Mutating an antibody against ClpS

The target is the ATP-dependent Clp protease adaptor ClpS from a Rhodothermales bacterium: MRMEEQIAVAVEVDEAPEEGVALGAPWFVILFNDEIHSFDEVVLQVMKATGCSMRRAASLTLKAHNSGQAGVYSGDIGECVRVQAVLSEIALRTELRG

The starting antibody Fv, numbered sequentially along each chain (H: heavy, L: light; target residues unprefixed): VH: QVQLKQSDAELVKPGASVKISCKASGYTYDRYAIHWVKQKPEQGLDWIGYIVMDDGKTKYNEKFKDKVTLTADKSSSTASMHLNSLTSEDSAVYFCKRQTGPYYYWGQGTTLTVSS VL: DILMTQSHKFMSTSVGDRVSITCKASQDIFVVLAWYQQKPGRSPKVLIYSASLRHTGVPDRFTGSGSGTDFTLTISNVQSEDLTDYFCQQDFSFPRTFGVGTKLELK

Every structure and binding effect here is computed, not measured.

What follows from mutating H:threonine 100 to lysine, L:valine 32 to aspartate and L:arginine 96 to lysine? Result: a poorer predicted binder than the start, with no reliable pose. Originally, H:Thr100 hydrogen-bonds to Glu35, L:Val32 packs against Asp40, and L:Arg96 forms a salt bridge with Glu41. Aspartate beside Asp40 may be repelled.

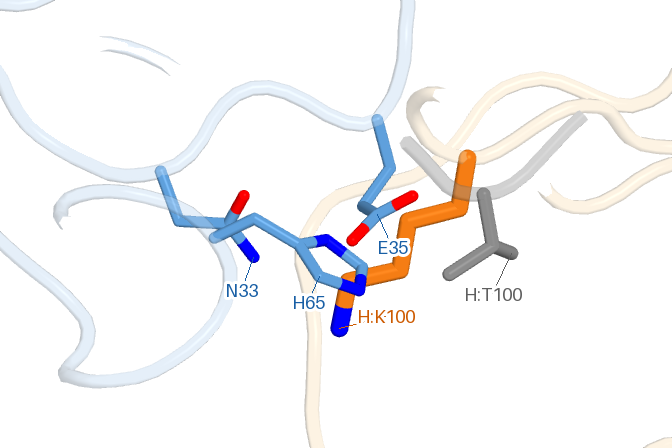
H:threonine 100 to lysine, overlaid on the earlier pose near Glu35 and His65, with the old side chain gray, the new orange and the target blue. Each close-up shows one of several predicted models, with close polar atoms joined by dashes; the text follows the consensus of the predictions, so the two can differ.

What about H:aspartate 30 to threonine, H:glutamine 99 to serine and L:valine 32 to isoleucine? Result: predicted binding is about level, so the start remains the running best. L:Ile32 reaches Leu44 as well as Asp40, and the H:Gly101 backbone hydrogen-bonds to His65, but H:Ser99 gives up packing on Ser38. Gains and losses may cancel.

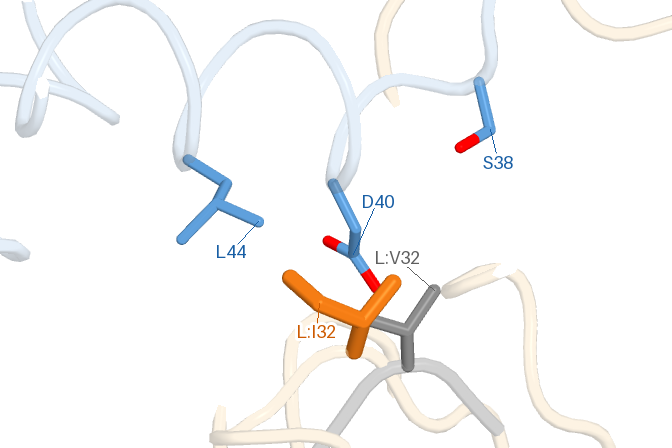
L:valine 32 to isoleucine, with Ser38, Asp40 and Leu44.

How do H:tyrosine 27 to asparagine, H:tyrosine 103 to glutamate and L:phenylalanine 30 to tryptophan fare? Result: the mutant is a poorer predicted binder. Its placement is uncertain. In the running best, H:Tyr27 hydrogen-bonds to Glu35, H:Tyr103 grazes His65, and L:Phe30 lies against Leu44 and Met54, where tryptophan may fit badly.

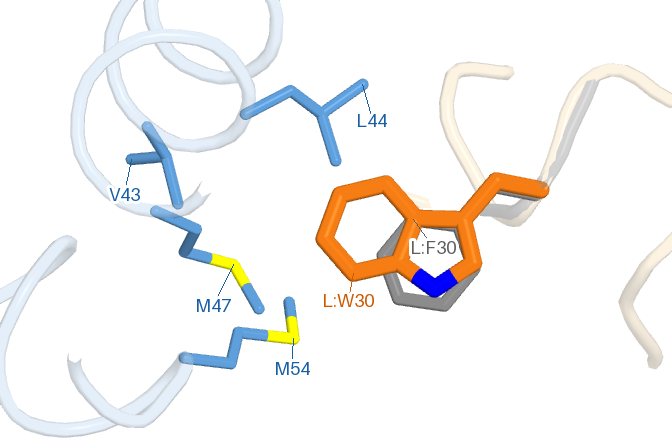
L:phenylalanine 30 to tryptophan, overlaid on the earlier pose near Leu44 and Met54.

And H:arginine 31 to tryptophan, H:glycine 101 to tyrosine and H:proline 102 to valine? Result: a poorer predicted binder, lacking a dependable pose. H:Arg31 ordinarily rests on Ile36, and H:Pro102 on Phe39 and Leu62. Replacing glycine and proline together could reshape CDR-H3.

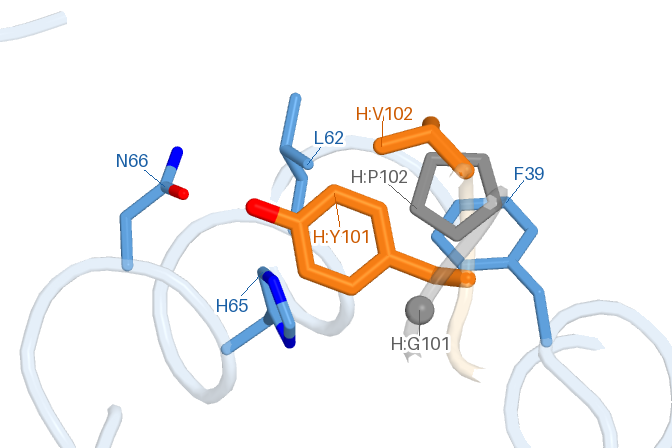
H:glycine 101 to tyrosine and H:proline 102 to valine, overlaid on the earlier pose near Phe39, Leu62 and His65.

What happens with H:tyrosine 29 to asparagine, L:phenylalanine 30 to arginine and L:arginine 96 to lysine? Result: this is a poorer predicted binder. No convincing pose emerges. The mutations remove H:Tyr29, which hydrogen-bonds to the Asn33 backbone, put charge by hydrophobic Leu44 and Met54, and alter Glu41's partner. Any could be responsible.

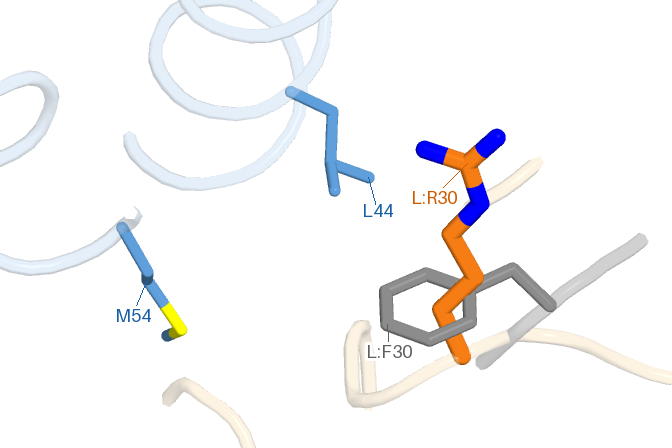
L:phenylalanine 30 to arginine, with Leu44 and Met54.

Where do H:tyrosine 103 to histidine, L:serine 50 to proline and L:aspartate 91 to tyrosine lead? Result: to a poorer predicted binder, with an unresolved pose. Proline cannot donate the hydrogen bond L:Ser50 makes to Asp40, and tyrosine may crowd Ser38, where L:Asp91 packs.

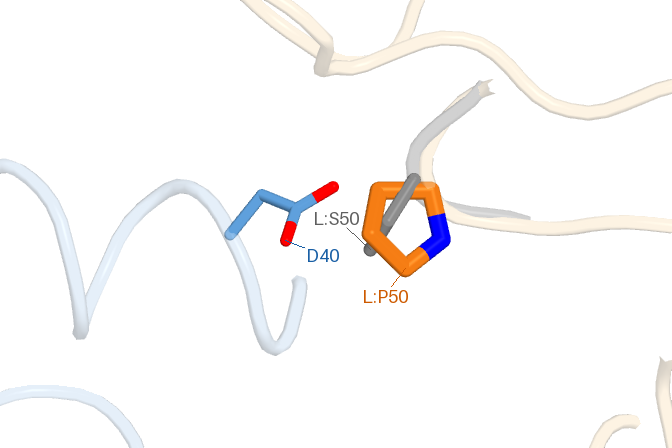
L:serine 50 to proline, overlaid on the earlier pose near Asp40.

What does H:glutamine 99 to aspartate do alone? Result: it makes a better predicted binder, which becomes the running best. Both side chains pack against Ser38. Elsewhere, L:Leu53 gains contact with Met54, while H:Thr100 loses its hydrogen bond to Glu35. These contacts offer no clear explanation.

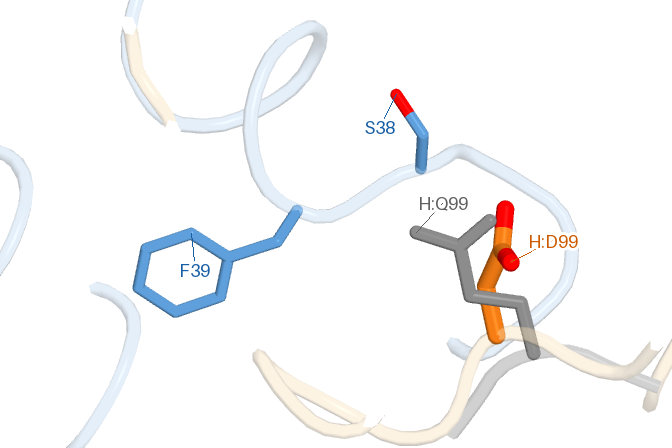
H:glutamine 99 to aspartate, with Ser38 and Phe39.

Suppose we add H:threonine 100 to serine, L:threonine 56 to serine and L:phenylalanine 94 to arginine? Result: a far better predicted binder, and all three carry forward. H:Ser100 restores the Glu35 hydrogen bond, and L:Ser56 brushes Arg2 and Met3. L:Arg94 forms a salt bridge with Glu41, where phenylalanine made no steady contact. H:His35 and H:Tyr50 also engage Ile36, although packing on Leu44 and Ser38 thins. New partners for two glutamates plausibly help, but no mutation is isolated.

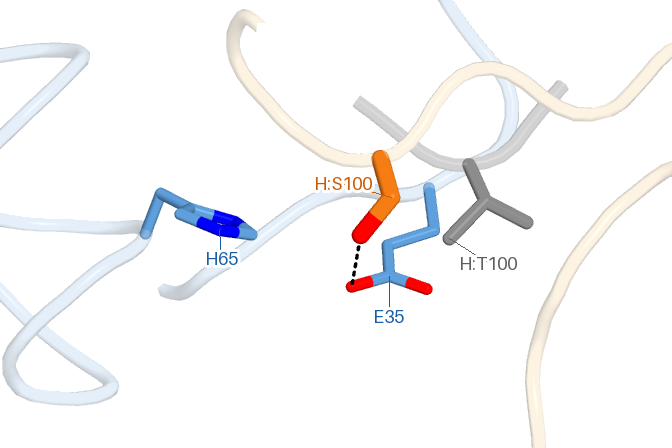
H:threonine 100 to serine, with Glu35 and His65.

How about L:phenylalanine 30 to tyrosine, L:valine 32 to isoleucine and L:alanine 34 to valine? Result: this mutant is a far poorer predicted binder than the running best. L:Phe30 now packs on Met47, a contact tyrosine loses, and H:Tyr104 drops its hydrogen bond to the Phe39 backbone. The other two positions keep their contacts, so suspicion leans toward L:Tyr30.

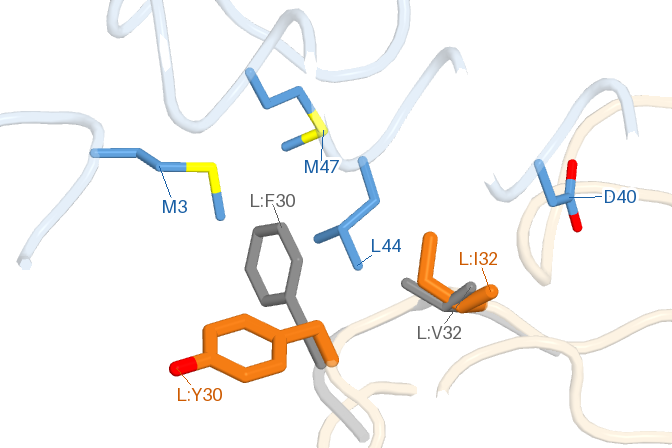
L:valine 32 to isoleucine and L:phenylalanine 30 to tyrosine, with Asp40, Leu44 and Met47.

What comes of L:arginine 54 to tyrosine alone? Result: little change in predicted binding, and the running best stands. A backbone hydrogen bond to Gln6 gives way to a glancing contact with Ala10, suggesting that bond is dispensable.

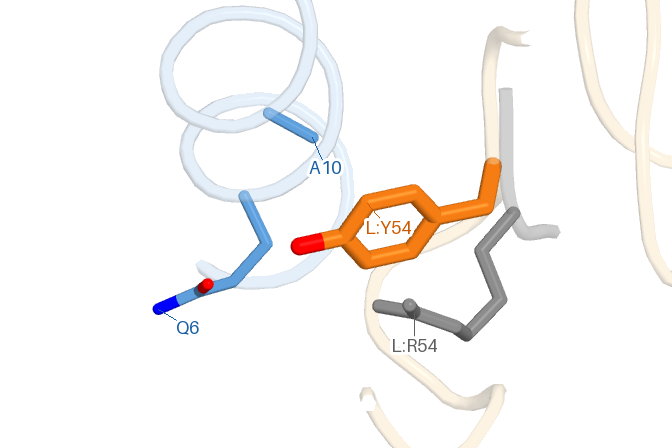
L:arginine 54 to tyrosine, with Gln6 and Ala10.

And L:histidine 55 to tryptophan alone? Result: a far poorer predicted binder. Histidine skims Met3, whereas tryptophan finds no steady partner, and H:Ser100 stops packing on Glu35. These modest changes hardly explain so large a drop.

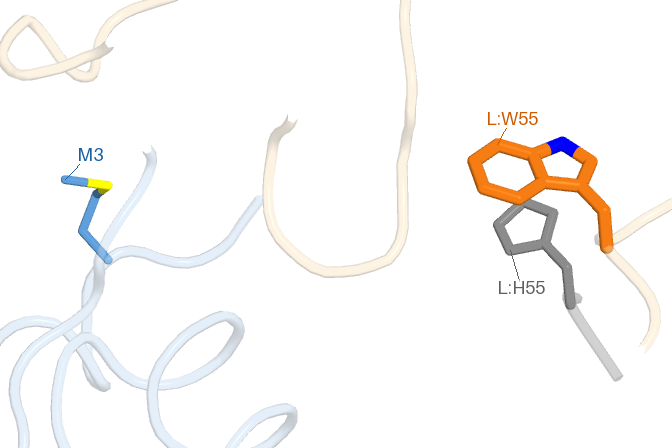
L:histidine 55 to tryptophan, with Met3.

What if we combine H:alanine 33 to phenylalanine, L:arginine 94 to asparagine and L:arginine 96 to glycine? Result: the combination is a far poorer predicted binder, with no trustworthy pose. Both arginines bridging to Glu41 disappear. H:Ala33 normally bonds backbone to backbone with Glu35 and touches Ile36, probably leaving little room for a ring.

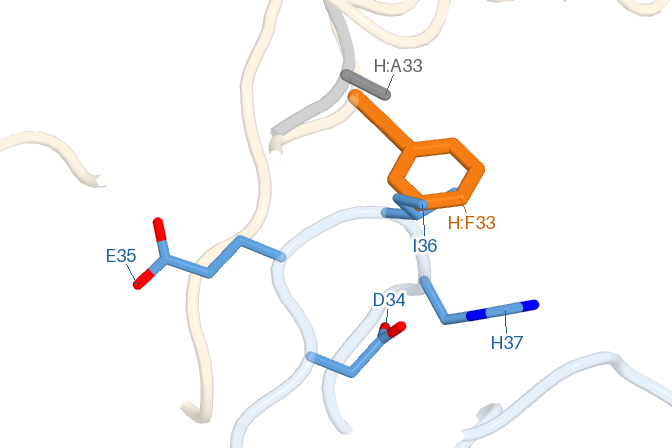
H:alanine 33 to phenylalanine, overlaid on the earlier pose near Glu35 and Ile36.

How does the running best take H:histidine 35 to tryptophan, H:glycine 101 to serine and L:leucine 33 to lysine? Result: it becomes a far poorer predicted binder, and the mutant is dropped. The pose shifts. H:Ser101 packs on His65, but H:Trp35 loses histidine's hydrogen bond to the Ile36 backbone. L:Lys33 no longer skims Asp40 and may disturb a normally buried position.

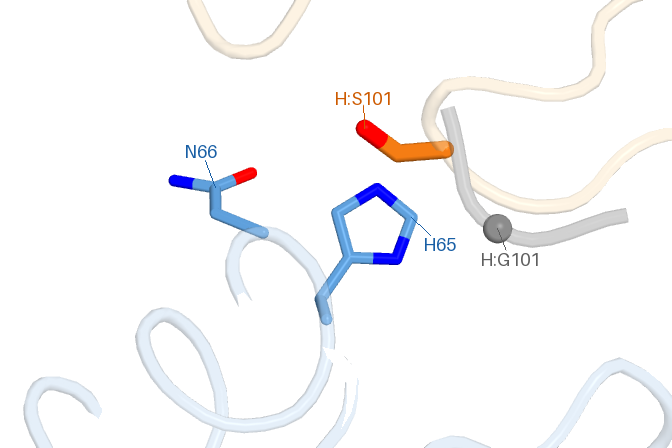
H:glycine 101 to serine near His65 and Asn66, with the earlier binder overlaid on the mutant's pose.

What of H:serine 100 to leucine, L:serine 56 to threonine and L:arginine 94 to tyrosine? Result: a far poorer predicted binder, which cannot be placed with confidence. Leucine lacks serine's hydroxyl for Glu35, and tyrosine lacks arginine's charge for Glu41, so both glutamates presumably lose a partner.

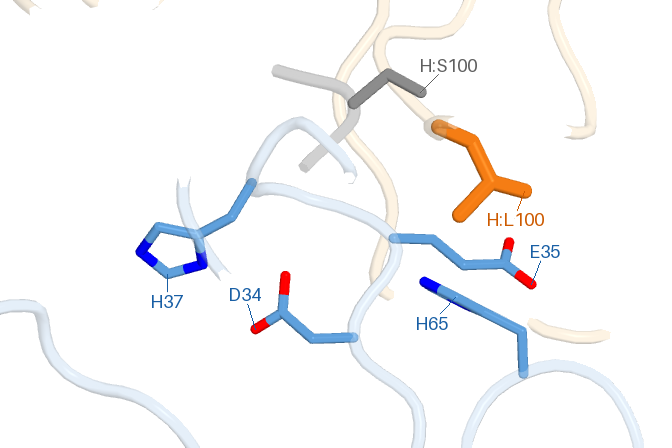
H:serine 100 to leucine, with Glu35, His37 and His65.

What happens when H:tyrosine 27 to isoleucine joins L:arginine 54 to tyrosine and L:histidine 55 to tryptophan? Result: the mutant is a better predicted binder and becomes the running best. L:Trp55 packs against Met3, Glu4, Ile7 and Leu62, and H:Tyr29 regains packing on Asn33. L:Tyr54 loses the Gln6 bond, while H:27 makes no steady contact before or after. Since tryptophan alone was predicted to harm binding, its fit apparently depends on one or both companion mutations.

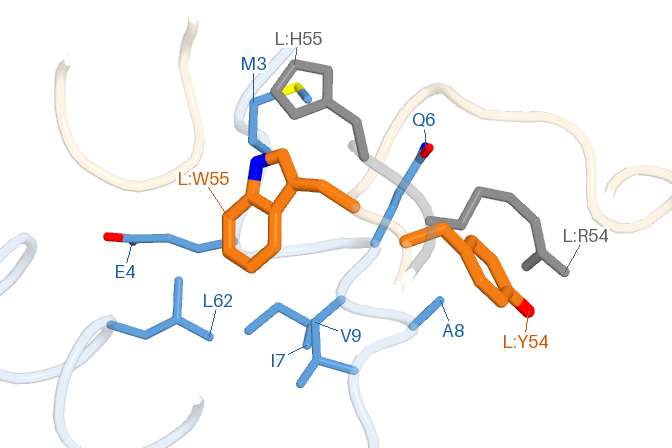
L:arginine 54 to tyrosine and L:histidine 55 to tryptophan, with Met3, Glu4, Ile7 and Leu62.

This is the best design overall, a far better predicted binder than the start: VH: QVQLKQSDAELVKPGASVKISCKASGITYDRYAIHWVKQKPEQGLDWIGYIVMDDGKTKYNEKFKDKVTLTADKSSSTASMHLNSLTSEDSAVYFCKRDSGPYYYWGQGTTLTVSS VL: DILMTQSHKFMSTSVGDRVSITCKASQDIFVVLAWYQQKPGRSPKVLIYSASLYWSGVPDRFTGSGSGTDFTLTISNVQSEDLTDYFCQQDFSRPRTFGVGTKLELK

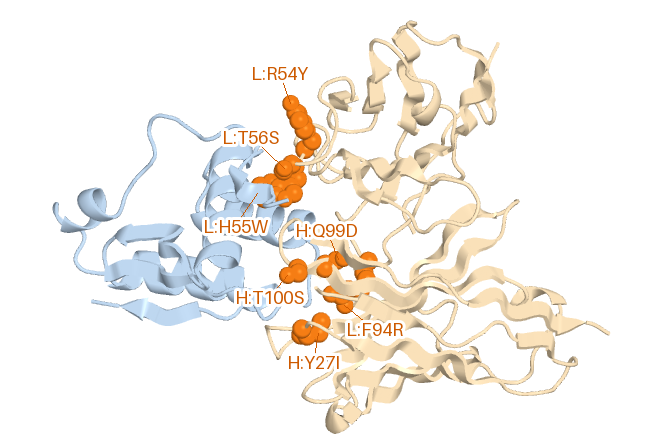
The final complex, with the target pale blue, the binder pale orange and mutated side chains as orange spheres.

So what does ClpS want? The predictions favor polar partners for its acidic residues: small, hydroxyl-bearing H:Ser100 and positive H:Arg98 for Glu35, L:Ser50 for Asp40, and L:Arg96 for Glu41. L:Arg94 stays too, although its salt bridge is absent from the final model. H:Tyr29, H:Ala33, H:His35 and H:Tyr104 hydrogen-bond to the target backbone, and aspartate is preferred over glutamine at H:99, beside Ser38.

Nonpolar patches suit hydrophobic side chains: H:Pro102 on Phe39 and Leu62, L:Phe30 on Met47, L:Val32 on Leu44, and L:Trp55 on the N-terminal segment, favored only alongside H:Ile27 and L:Tyr54. Mostly on the evidence of combined mutations, the predictions discourage bulk at H:33, H:35, H:100 and H:101, added negative charge beside Asp40, and replacing L:Phe30 or Glu41's arginine partners.